# Antibody mutations against a Devosia ArsR-type domain

This site posed a problem of mixed chemistry. Acidic and basic side chains lay close together along a helix and the loop after it, interspersed with small nonpolar patches, so a binder had to accommodate both charges while covering the hydrocarbon between them. The target was an HTH arsR-type domain-containing protein from an unclassified Devosia, and the binder was an antibody Fv. All structures and binding outcomes here were computed, and none was measured.

Target sequence: MLPSDQFAALADETRCALIDLLRERPRAVHELAAAFAISRPAISRHLRVLKEAGLIGEERDGRENVYSLKRHRLRQLSTWLEQFGPARKVTEKPPEEAQAEFDL

Starting antibody: VH: EVQLQQSGAEIVRSGASVKLSCAASGFSLKNGYVHWVKQRPEQGLEWIGWIFPIYKVTAYAPKFQGKATMTADTSSNTAYLQLSRLTSEDTAVYFCNGLQYVSDYEILNYWGQGTTLTVSS VL: DVLMTQTPLSLPVSLGDQASISCRSSQSLLGSNGNNYLEWYLQKPGQSPKLLIYKGKNRLSGVPDRFSGSGSGTDFTLKISRVEAEDLGVYYCFQSGTLDRTFGGGTKLEIK

The predicted pose of the binder on its target:
Amino acid sequence: MLPSDQFAALADETRCALIDLLRERPRAVHELAAAFAISRPAISRHLRVLKEAGLIGEERDGRENVYSLKRHRLRQLSTWLEQFGPARKVTEKPPEEAQAEFDL
Amino acid sequence: EVQLQQSGAEIVRSGASVKLSCAASGFSLKNGYVHWVKQRPEQGLEWIGWIFPIYKVTAYAPKFQGKATMTADTSSNTAYLQLSRLTSEDTAVYFCNGLQYVSDYEILNYWGQGTTLTVSS
Amino acid sequence: DVLMTQTPLSLPVSLGDQASISCRSSQSLLGSNGNNYLEWYLQKPGQSPKLLIYKGKNRLSGVPDRFSGSGSGTDFTLKISRVEAEDLGVYYCFQSGTLDRTFGGGTKLEIK
């Protein structure tokens, strides 16, 4: 139930591409739109879907909004998927300070 | 065993077009960036653009808008650079470069061997 | 659009010397996340470029620790603490802060 909104937001090729571009670094909408053949308003609508699903954040940087991944939220989806895979050894520990490494 | 293999040297007439290729082995191109870089004889490196093959999104340097067209075929694991309306200024070595993020902490950056293009009058 | 200026254009050294190469960008390469989006490449004669440093200061796996990157914003430096023969070639800085990347003009490291 909890991951269904996030999976719905990711079930789109344009939104997956936006996620991968934001993986490299935070970017403004005008930068993101420049990489796609579709209109800037269409890109803005895709970004809104991702933001409303909690997968990206928006911050003002001067006169423009900059988007960034919420990597911990994507990690939550990965953790949910792992329940269906091979069992992990009990000696493995999750990273405690991984938040600082998400911005590549 | 990871490599990018570029197509062989080309000699092409002024005014024609050429399509250079960059084939990956040992990894899939589709999940990262493929950059193209130009180097004229005795000159520095010029960035042409990148393509993200699975999404077919691109960025080009302004100088190469209209000159260069990047494409990719994910089924053959090959990226392409097409150059149009060739002039002597296009005589150069052209490199492809694969960049992929393996994890939050690790990147892979592989270069092809370069393709020499000579534009004859 | 981002102009990258490298100095010097040529840097003659003796083996064992320290070398220092400067790169300046026309706009800040510092992202809102605190990372500097600048890379350093080495191109040896007849070879493809090789990545040495990413995000201003991080050595790629396998790059010797005599290479160090520093700087922030618009001014960046690559230092080689003890130049070896294998270090000779042309060094390029490269900005990855915008979608349309830019190389610097290059610095040739060569023997006196």

Numbering is sequential along each chain. H: and L: mark the heavy and light chains, and residues without a prefix belong to the target. Each variant was compared with the parent sequence, the best design up to that point.

## H:Ile54→Val, L:Gly31→Pro and L:Ser96→Pro

These mutations were predicted to weaken binding. H:Ile54 in CDR-H2 had only grazed Glu13, as L:Gly31 in CDR-L1 and L:Ser96 in CDR-L3 had Arg25. The variant could not be placed reliably on the target. So little lost contact hardly explained this, although proline restricts the backbone and may have distorted either light-chain loop.

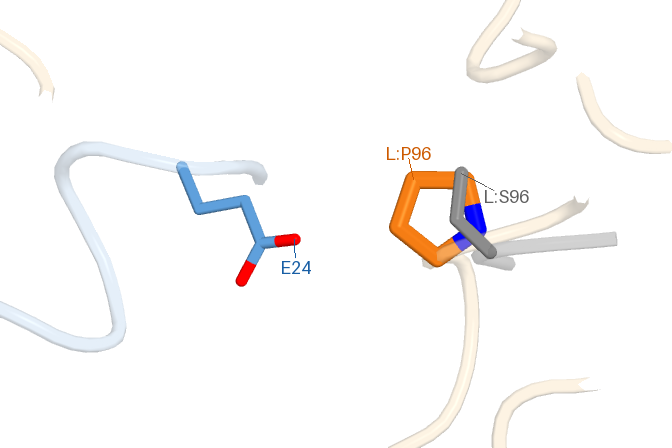
L:Ser96→Pro near Glu24, with the old side chain in gray, the new one in orange and target residues in blue. Here and below, any dashes link polar atoms that lie close in one sampled model; only those that persist from model to model count as bonds in the text.

## H:Phe52→Glu, H:Tyr55→Asn and H:Ser103→Thr

The model made this variant far less likely to bind and gave it no dependable pose. In CDR-H2, H:Phe52 had rested on Asp20, while H:Tyr55 had covered Glu13, Cys16, Ala17 and Asp20, hydrogen bonding to Asp20 and the Cys16 backbone. Removing both rings and bringing an acid near Asp20 probably mattered more than changing H:Ser103, a marginal contact in CDR-H3.

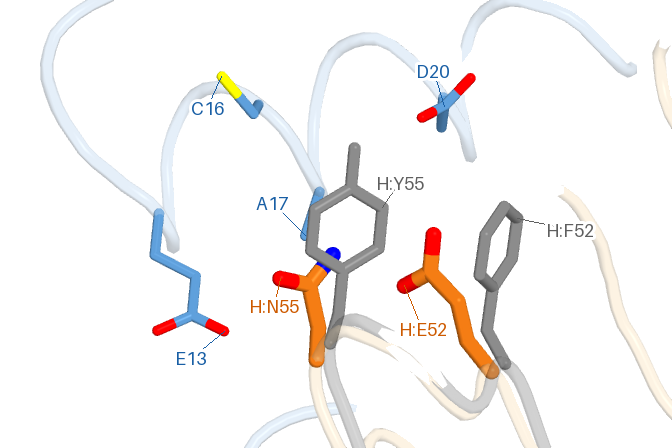
H:Tyr55→Asn and H:Phe52→Glu overlaid on the parent pose, beside Glu13, Cys16, Ala17 and Asp20.

## H:Tyr33→Arg, H:Tyr105→Lys and L:Leu99→Tyr

The predicted effect was strongly negative, and the binding geometry became uncertain. H:Tyr33 in CDR-H1 had lain against Leu21 and Glu24, and L:Leu99 in CDR-L3 against Arg27 and Glu31, whereas H:Tyr105 had only brushed Leu104. Arginine may have been a poor cover for nonpolar Leu21, or tyrosine too bulky at L:99.

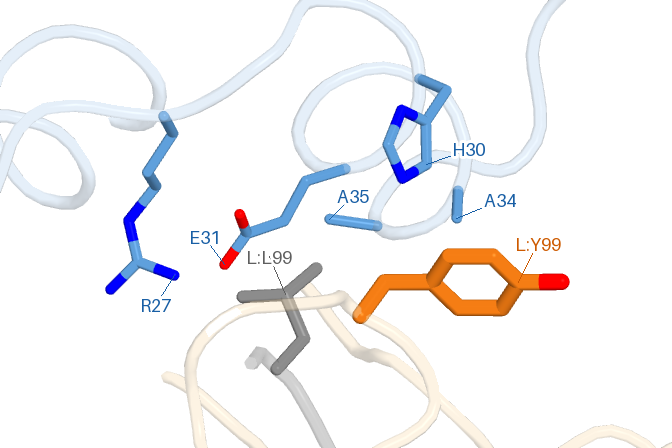
L:Leu99→Tyr with Arg27, His30, Glu31, Ala34 and Ala35.

## H:Val57→Leu, H:Asp104→Glu and L:Leu99→Ser

This combination was predicted to strengthen binding greatly and became the parent sequence. The pose shifted. In CDR-H2, H:Leu57 bridged Leu21 and Phe36, where valine had touched Ala35 and Phe36, suggesting that the longer side chain better filled this nonpolar patch. In CDR-H3, H:Glu104 lay against Arg71 without the earlier salt bridge. L:Ser99 kept the Glu31 contact but left Arg27, which now hydrogen bonded to H:Tyr33. L:Tyr37 also reached Pro26, and the L:Ser96 backbone bonded to Arg25. No single mutation could be credited.

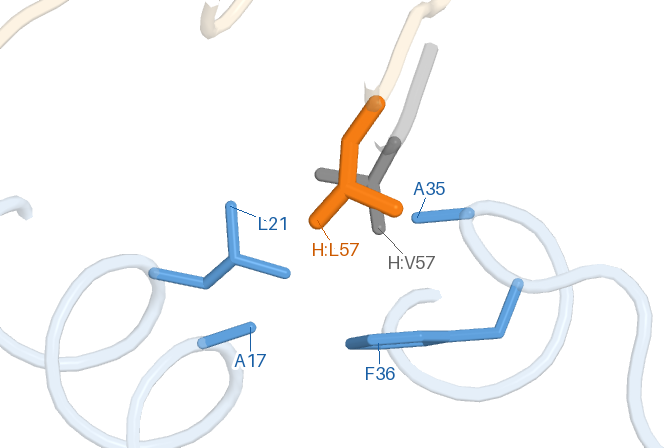
H:Val57→Leu with Ala17, Leu21, Ala35 and Phe36.

## H:Thr58→Asp, L:Ser32→Ala and L:Gly97→Met

Binding became far less likely, by the model, and no reliable complex emerged. All the original residues had been peripheral: H:Thr58 near Ala35, L:Ser32 near Pro26 and Val66, and L:Gly97 near Arg25. Lost contacts explained little, but methionine may have crowded CDR-L3 where glycine had needed no room.

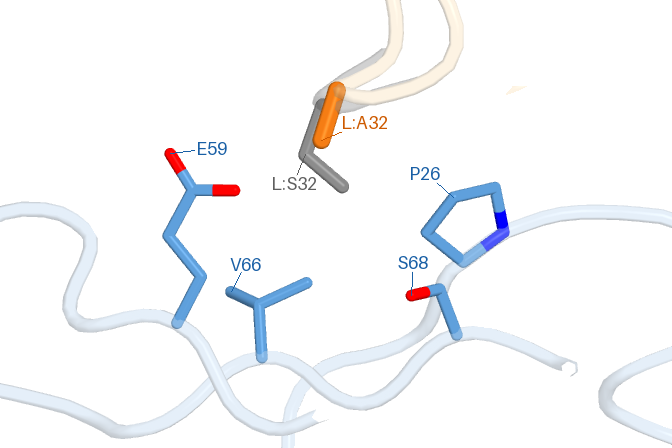
L:Ser32→Ala overlaid on the parent pose, near Pro26, Glu59, Val66 and Ser68.

## H:Tyr33→Asp, H:Val102→Asp and L:Ser96→Gln

These substitutions were predicted to weaken binding severely, leaving the pose unresolved. H:Tyr33 had packed against Leu21 and Glu24 and bonded to Arg27; aspartate offered little nonpolar surface and might have repelled Glu24. H:Val102 had made no consistent contact, and L:Ser96 had held Arg25 through its backbone, so their roles were less clear.

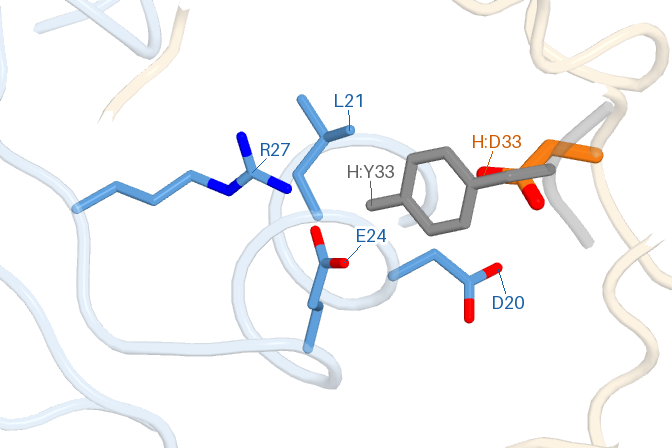
H:Tyr33→Asp overlaid on the parent pose, with Asp20, Leu21, Glu24 and Arg27.

## H:Tyr55→Leu, H:Leu57→Met and L:Gly97→Leu

A large negative effect was predicted, with no trustworthy placement. Leucine could not reproduce the hydrogen bonds from H:Tyr55 to Asp20 and the Cys16 backbone. Methionine kept H:57 nonpolar, as suited Leu21 and Phe36, but was more flexible. L:97 again received a bulky residue beside Arg25, another possible cause.

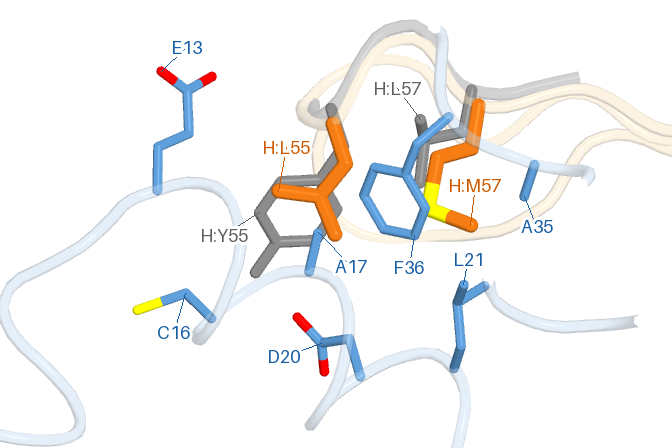
H:Tyr55→Leu and H:Leu57→Met overlaid on the parent pose, with Cys16, Ala17, Asp20, Leu21 and Phe36.

## H:Tyr101→Thr, H:Glu104→Gln and L:Gly97→Glu

By the model, this variant was much less likely to bind, and its orientation was uncertain. H:Tyr101 in CDR-H3 had packed against and hydrogen bonded to Arg23 and Glu24, a span threonine was probably too short to cover. Glutamine removed the negative charge beside Arg71. Glutamate could in principle have paired with Arg25, but may have been too large for L:97.

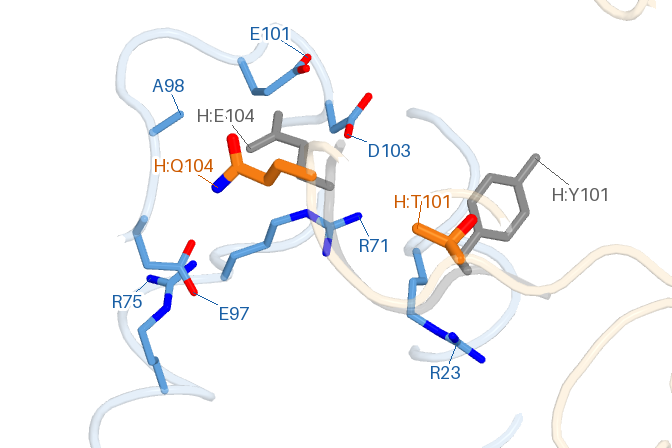
H:Tyr101→Thr and H:Glu104→Gln, with target residues including Arg23, Arg71 and Arg75.

## H:Tyr33→Lys, L:Tyr37→Arg and L:Ser96→Glu

Predicted binding weakened sharply, and the model settled on no clear pose. The variant lost the H:Tyr33 ring over Leu21 and Glu24 and the L:Tyr37 ring of CDR-L1 over Arg25 and Pro26. The new positive charges may have been repelled by Arg27 and Arg25, respectively. Any benefit from an acid at L:96, whose backbone had bonded to Arg25, was not apparent.

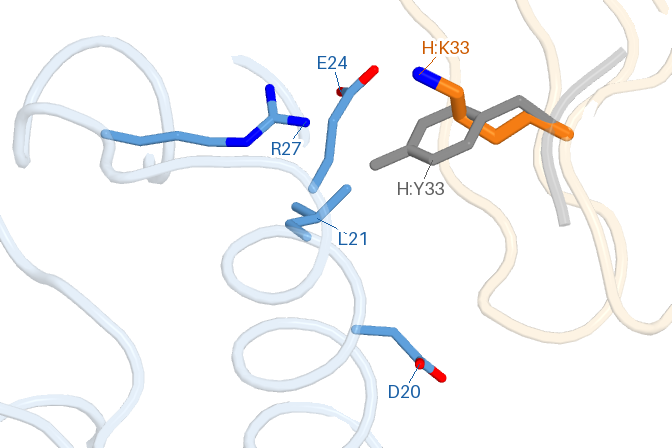
H:Tyr33→Lys overlaid on the parent pose, with Asp20, Leu21, Glu24 and Arg27.

## H:Leu99→Val, L:Ser32→Val and L:Arg101→Tyr

The predicted effect was positive, and these mutations were carried forward. L:Arg101 in CDR-L3 had formed a salt bridge with Glu24 but sat close to Arg25 and Arg27. Tyrosine packed against and hydrogen bonded to Glu24, plausibly keeping that partner while relieving the repulsion. L:Val32 turned a glancing contact into packing on Pro26, Asp61 and Val66, and H:Tyr33 gained a hydrogen bond to Glu24. H:Val99 in CDR-H3 lost leucine's faint contact with Glu24.

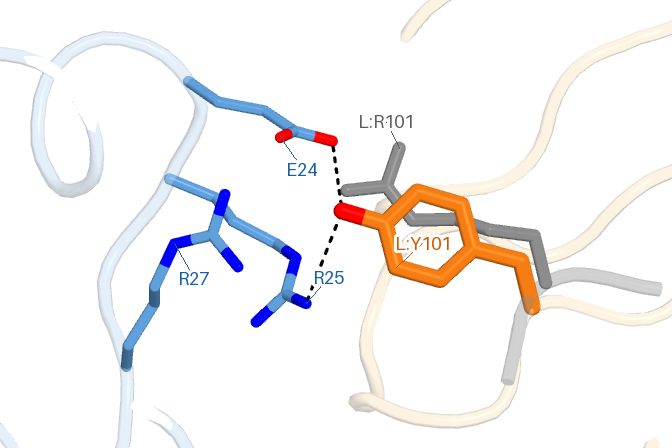
L:Arg101→Tyr with Glu24, Arg25 and Arg27.

## H:Phe52→Ile, H:Tyr55→Phe and H:Tyr101→Ser

This variant was far less likely to bind, by the model. H:Phe55 still covered Cys16, Ala17 and Asp20 but lost the Glu13 contact and, lacking a hydroxyl, the hydrogen bond to Asp20. H:Ser101 touched Arg23 instead of bonding to Glu24. H:Ile52 contacted Leu21 rather than Asp20, and H:Tyr33 lost Leu21. A new bond from the H:Asn31 backbone to Arg23 did not compensate, suggesting that the tyrosine bonds to the target's acids mattered.

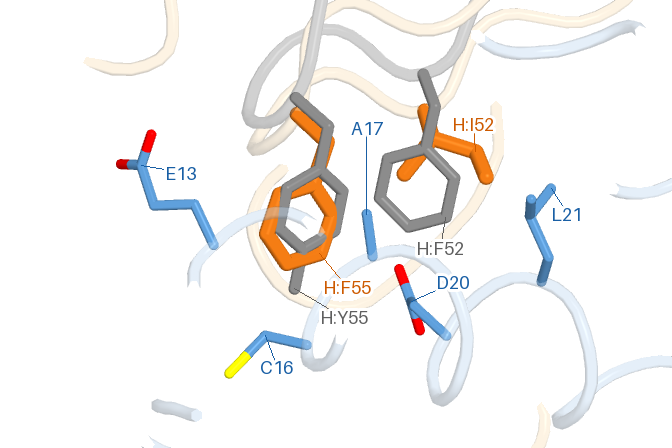
H:Tyr55→Phe and H:Phe52→Ile with Glu13, Cys16, Ala17, Asp20 and Leu21.

## L:Gly31→Leu, L:Asn33→Asp and L:Gly97→Ala

Together these were predicted to strengthen binding, giving a new parent sequence. L:Leu31 packed against Arg25 and Pro26, where glycine had made no lasting contact. L:Asp33 kept asparagine's contact with Pro26, and its charge may have suited the arginine-rich loop. L:Ala97 hydrogen bonded to Arg25 through its backbone, so a methyl group appeared to fit where larger side chains may not have.

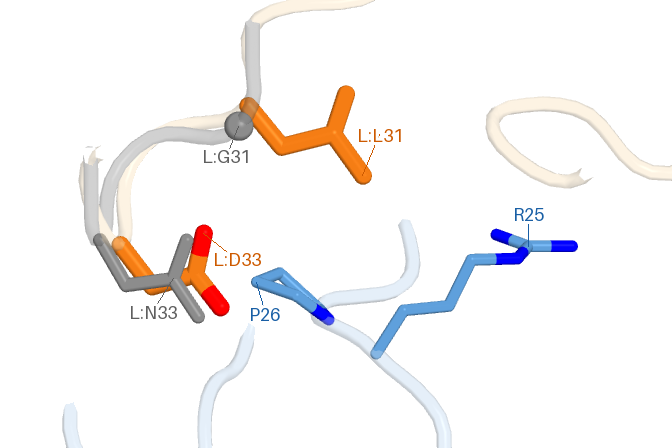
L:Gly31→Leu and L:Asn33→Asp beside Arg25 and Pro26, with the earlier binder overlaid on the new pose.

## H:Asn31→Arg, L:Ser96→Thr and L:Thr98→Ala

The predicted effect was neutral, and the parent sequence was retained. Neither residue at H:31 in CDR-H1 engaged the target consistently. L:96 and L:98 both kept their bonds to Arg25, presumably because these came from the backbone and tolerated modest side-chain changes.

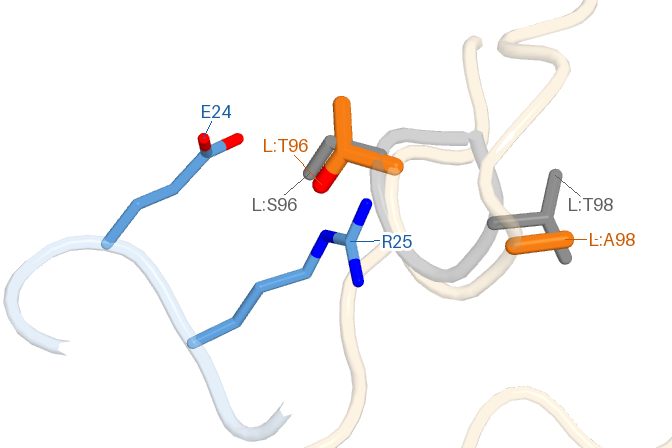
L:Ser96→Thr and L:Thr98→Ala with Glu24 and Arg25.

## H:Tyr33→Leu, L:Val32→Leu and L:Ser96→Lys

The model rated this variant less likely to bind. In a shifted pose, H:Leu33 lost tyrosine's contacts with Leu21, Glu24 and Arg27. L:Leu32 kept Val66 but exchanged Pro26 for Glu59 and Asp61, less natural partners for a hydrocarbon. L:Lys96 retained the backbone bond to Arg25 and added a salt bridge with Glu24, and H:Tyr101 gained packing on Arg23, but these gains apparently fell short.

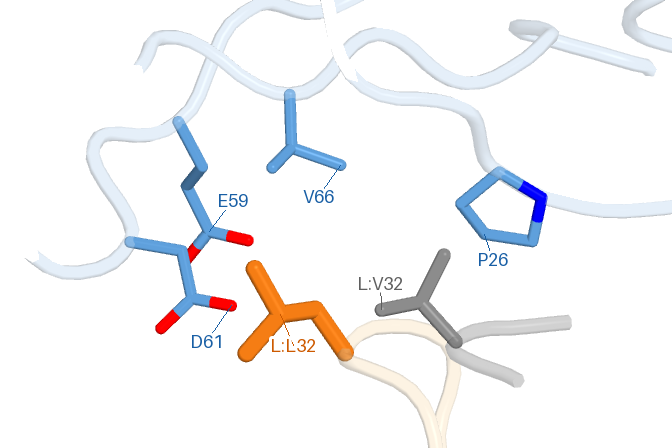
L:Val32→Leu with Pro26, Glu59, Asp61 and Val66.

## H:Asn31→Lys, H:Tyr105→Asn and L:Thr98→Ala

Predicted binding was essentially unchanged, so the parent sequence stayed. Neither heavy-chain position contacted the target steadily before or after mutation. L:Ala98 again preserved the backbone bond to Arg25, and H:Tyr33 lost its packing on Glu24 at no evident cost.

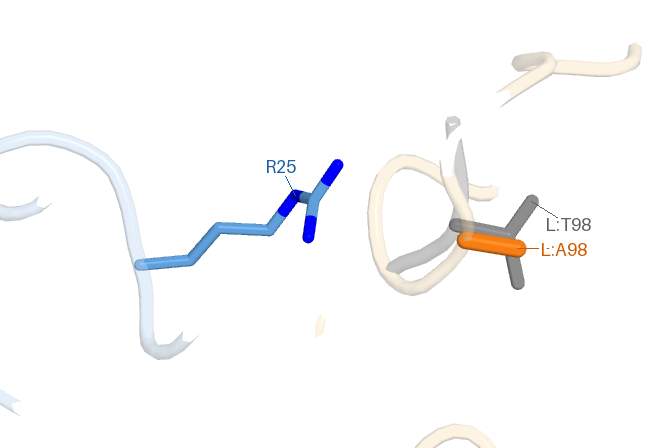
L:Thr98→Ala beside Arg25.

## H:Tyr33→Thr, H:Ser103→Arg and L:Ser99→Leu

These mutations had a negative predicted effect. H:Thr33 lost the packing and hydrogen bonds of tyrosine, the likeliest cause. H:Arg103, like serine, found no regular partner, and L:Leu99 touched Glu31 as serine had. The H:Asn31 backbone gained a bond to Arg23 without offsetting the loss.

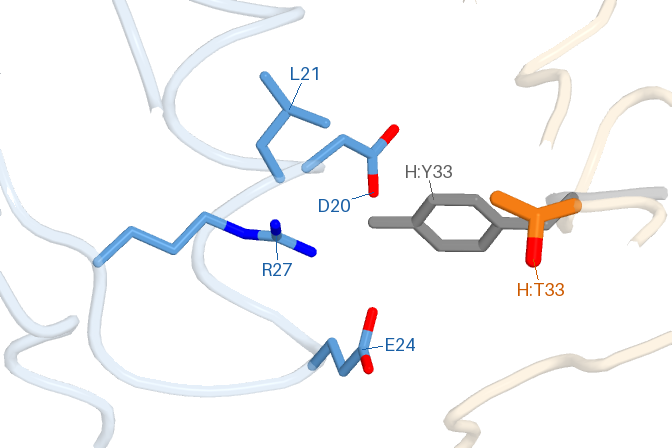
H:Tyr33→Thr with Asp20, Leu21, Glu24 and Arg27.

## Best design and site preferences

The best design combined H:Val57→Leu, H:Leu99→Val, H:Asp104→Glu, L:Gly31→Leu, L:Ser32→Val, L:Asn33→Asp, L:Gly97→Ala, L:Leu99→Ser and L:Arg101→Tyr. Its interface was modelled with confidence, and it was predicted to be far more likely to bind than the starting antibody.

Best sequence: VH: EVQLQQSGAEIVRSGASVKLSCAASGFSLKNGYVHWVKQRPEQGLEWIGWIFPIYKLTAYAPKFQGKATMTADTSSNTAYLQLSRLTSEDTAVYFCNGVQYVSEYEILNYWGQGTTLTVSS VL: DVLMTQTPLSLPVSLGDQASISCRSSQSLLLVDGNNYLEWYLQKPGQSPKLLIYKGKNRLSGVPDRFSGSGSGTDFTLKISRVEAEDLGVYYCFQSATSDYTFGGGTKLEIK

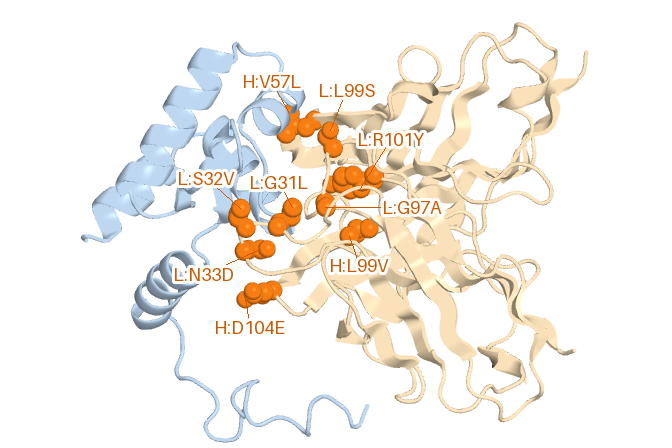
The whole final complex, with the target in pale blue, the binder in pale orange and side chains that differ from the start as orange spheres.

Because mutations were always tested in groups, preferences at single positions remained inferences. The predictions favored tyrosines at H:33, H:55, H:101 and L:101, where a ring could pack while a neutral hydroxyl bonded to Asp20, Glu24 or a neighboring arginine. They favored nonpolar cover for Leu21 and Phe36, supplied by H:Trp50 and H:Leu57, with H:Phe52 resting on Asp20. Around Arg25 and Pro26, they favored L:Leu31, L:Val32 and L:Tyr37, together with backbone bonds to Arg25 from L:96 to L:98 and a small residue at L:97.

The predictions argued against replacing the heavy-chain tyrosines at 33, 55 and 101, placing large side chains at L:97, or putting positive charge beside Arg25 and Arg27. Overall, they favored close packing and neutral hydrogen bonding over salt bridges on this charged surface.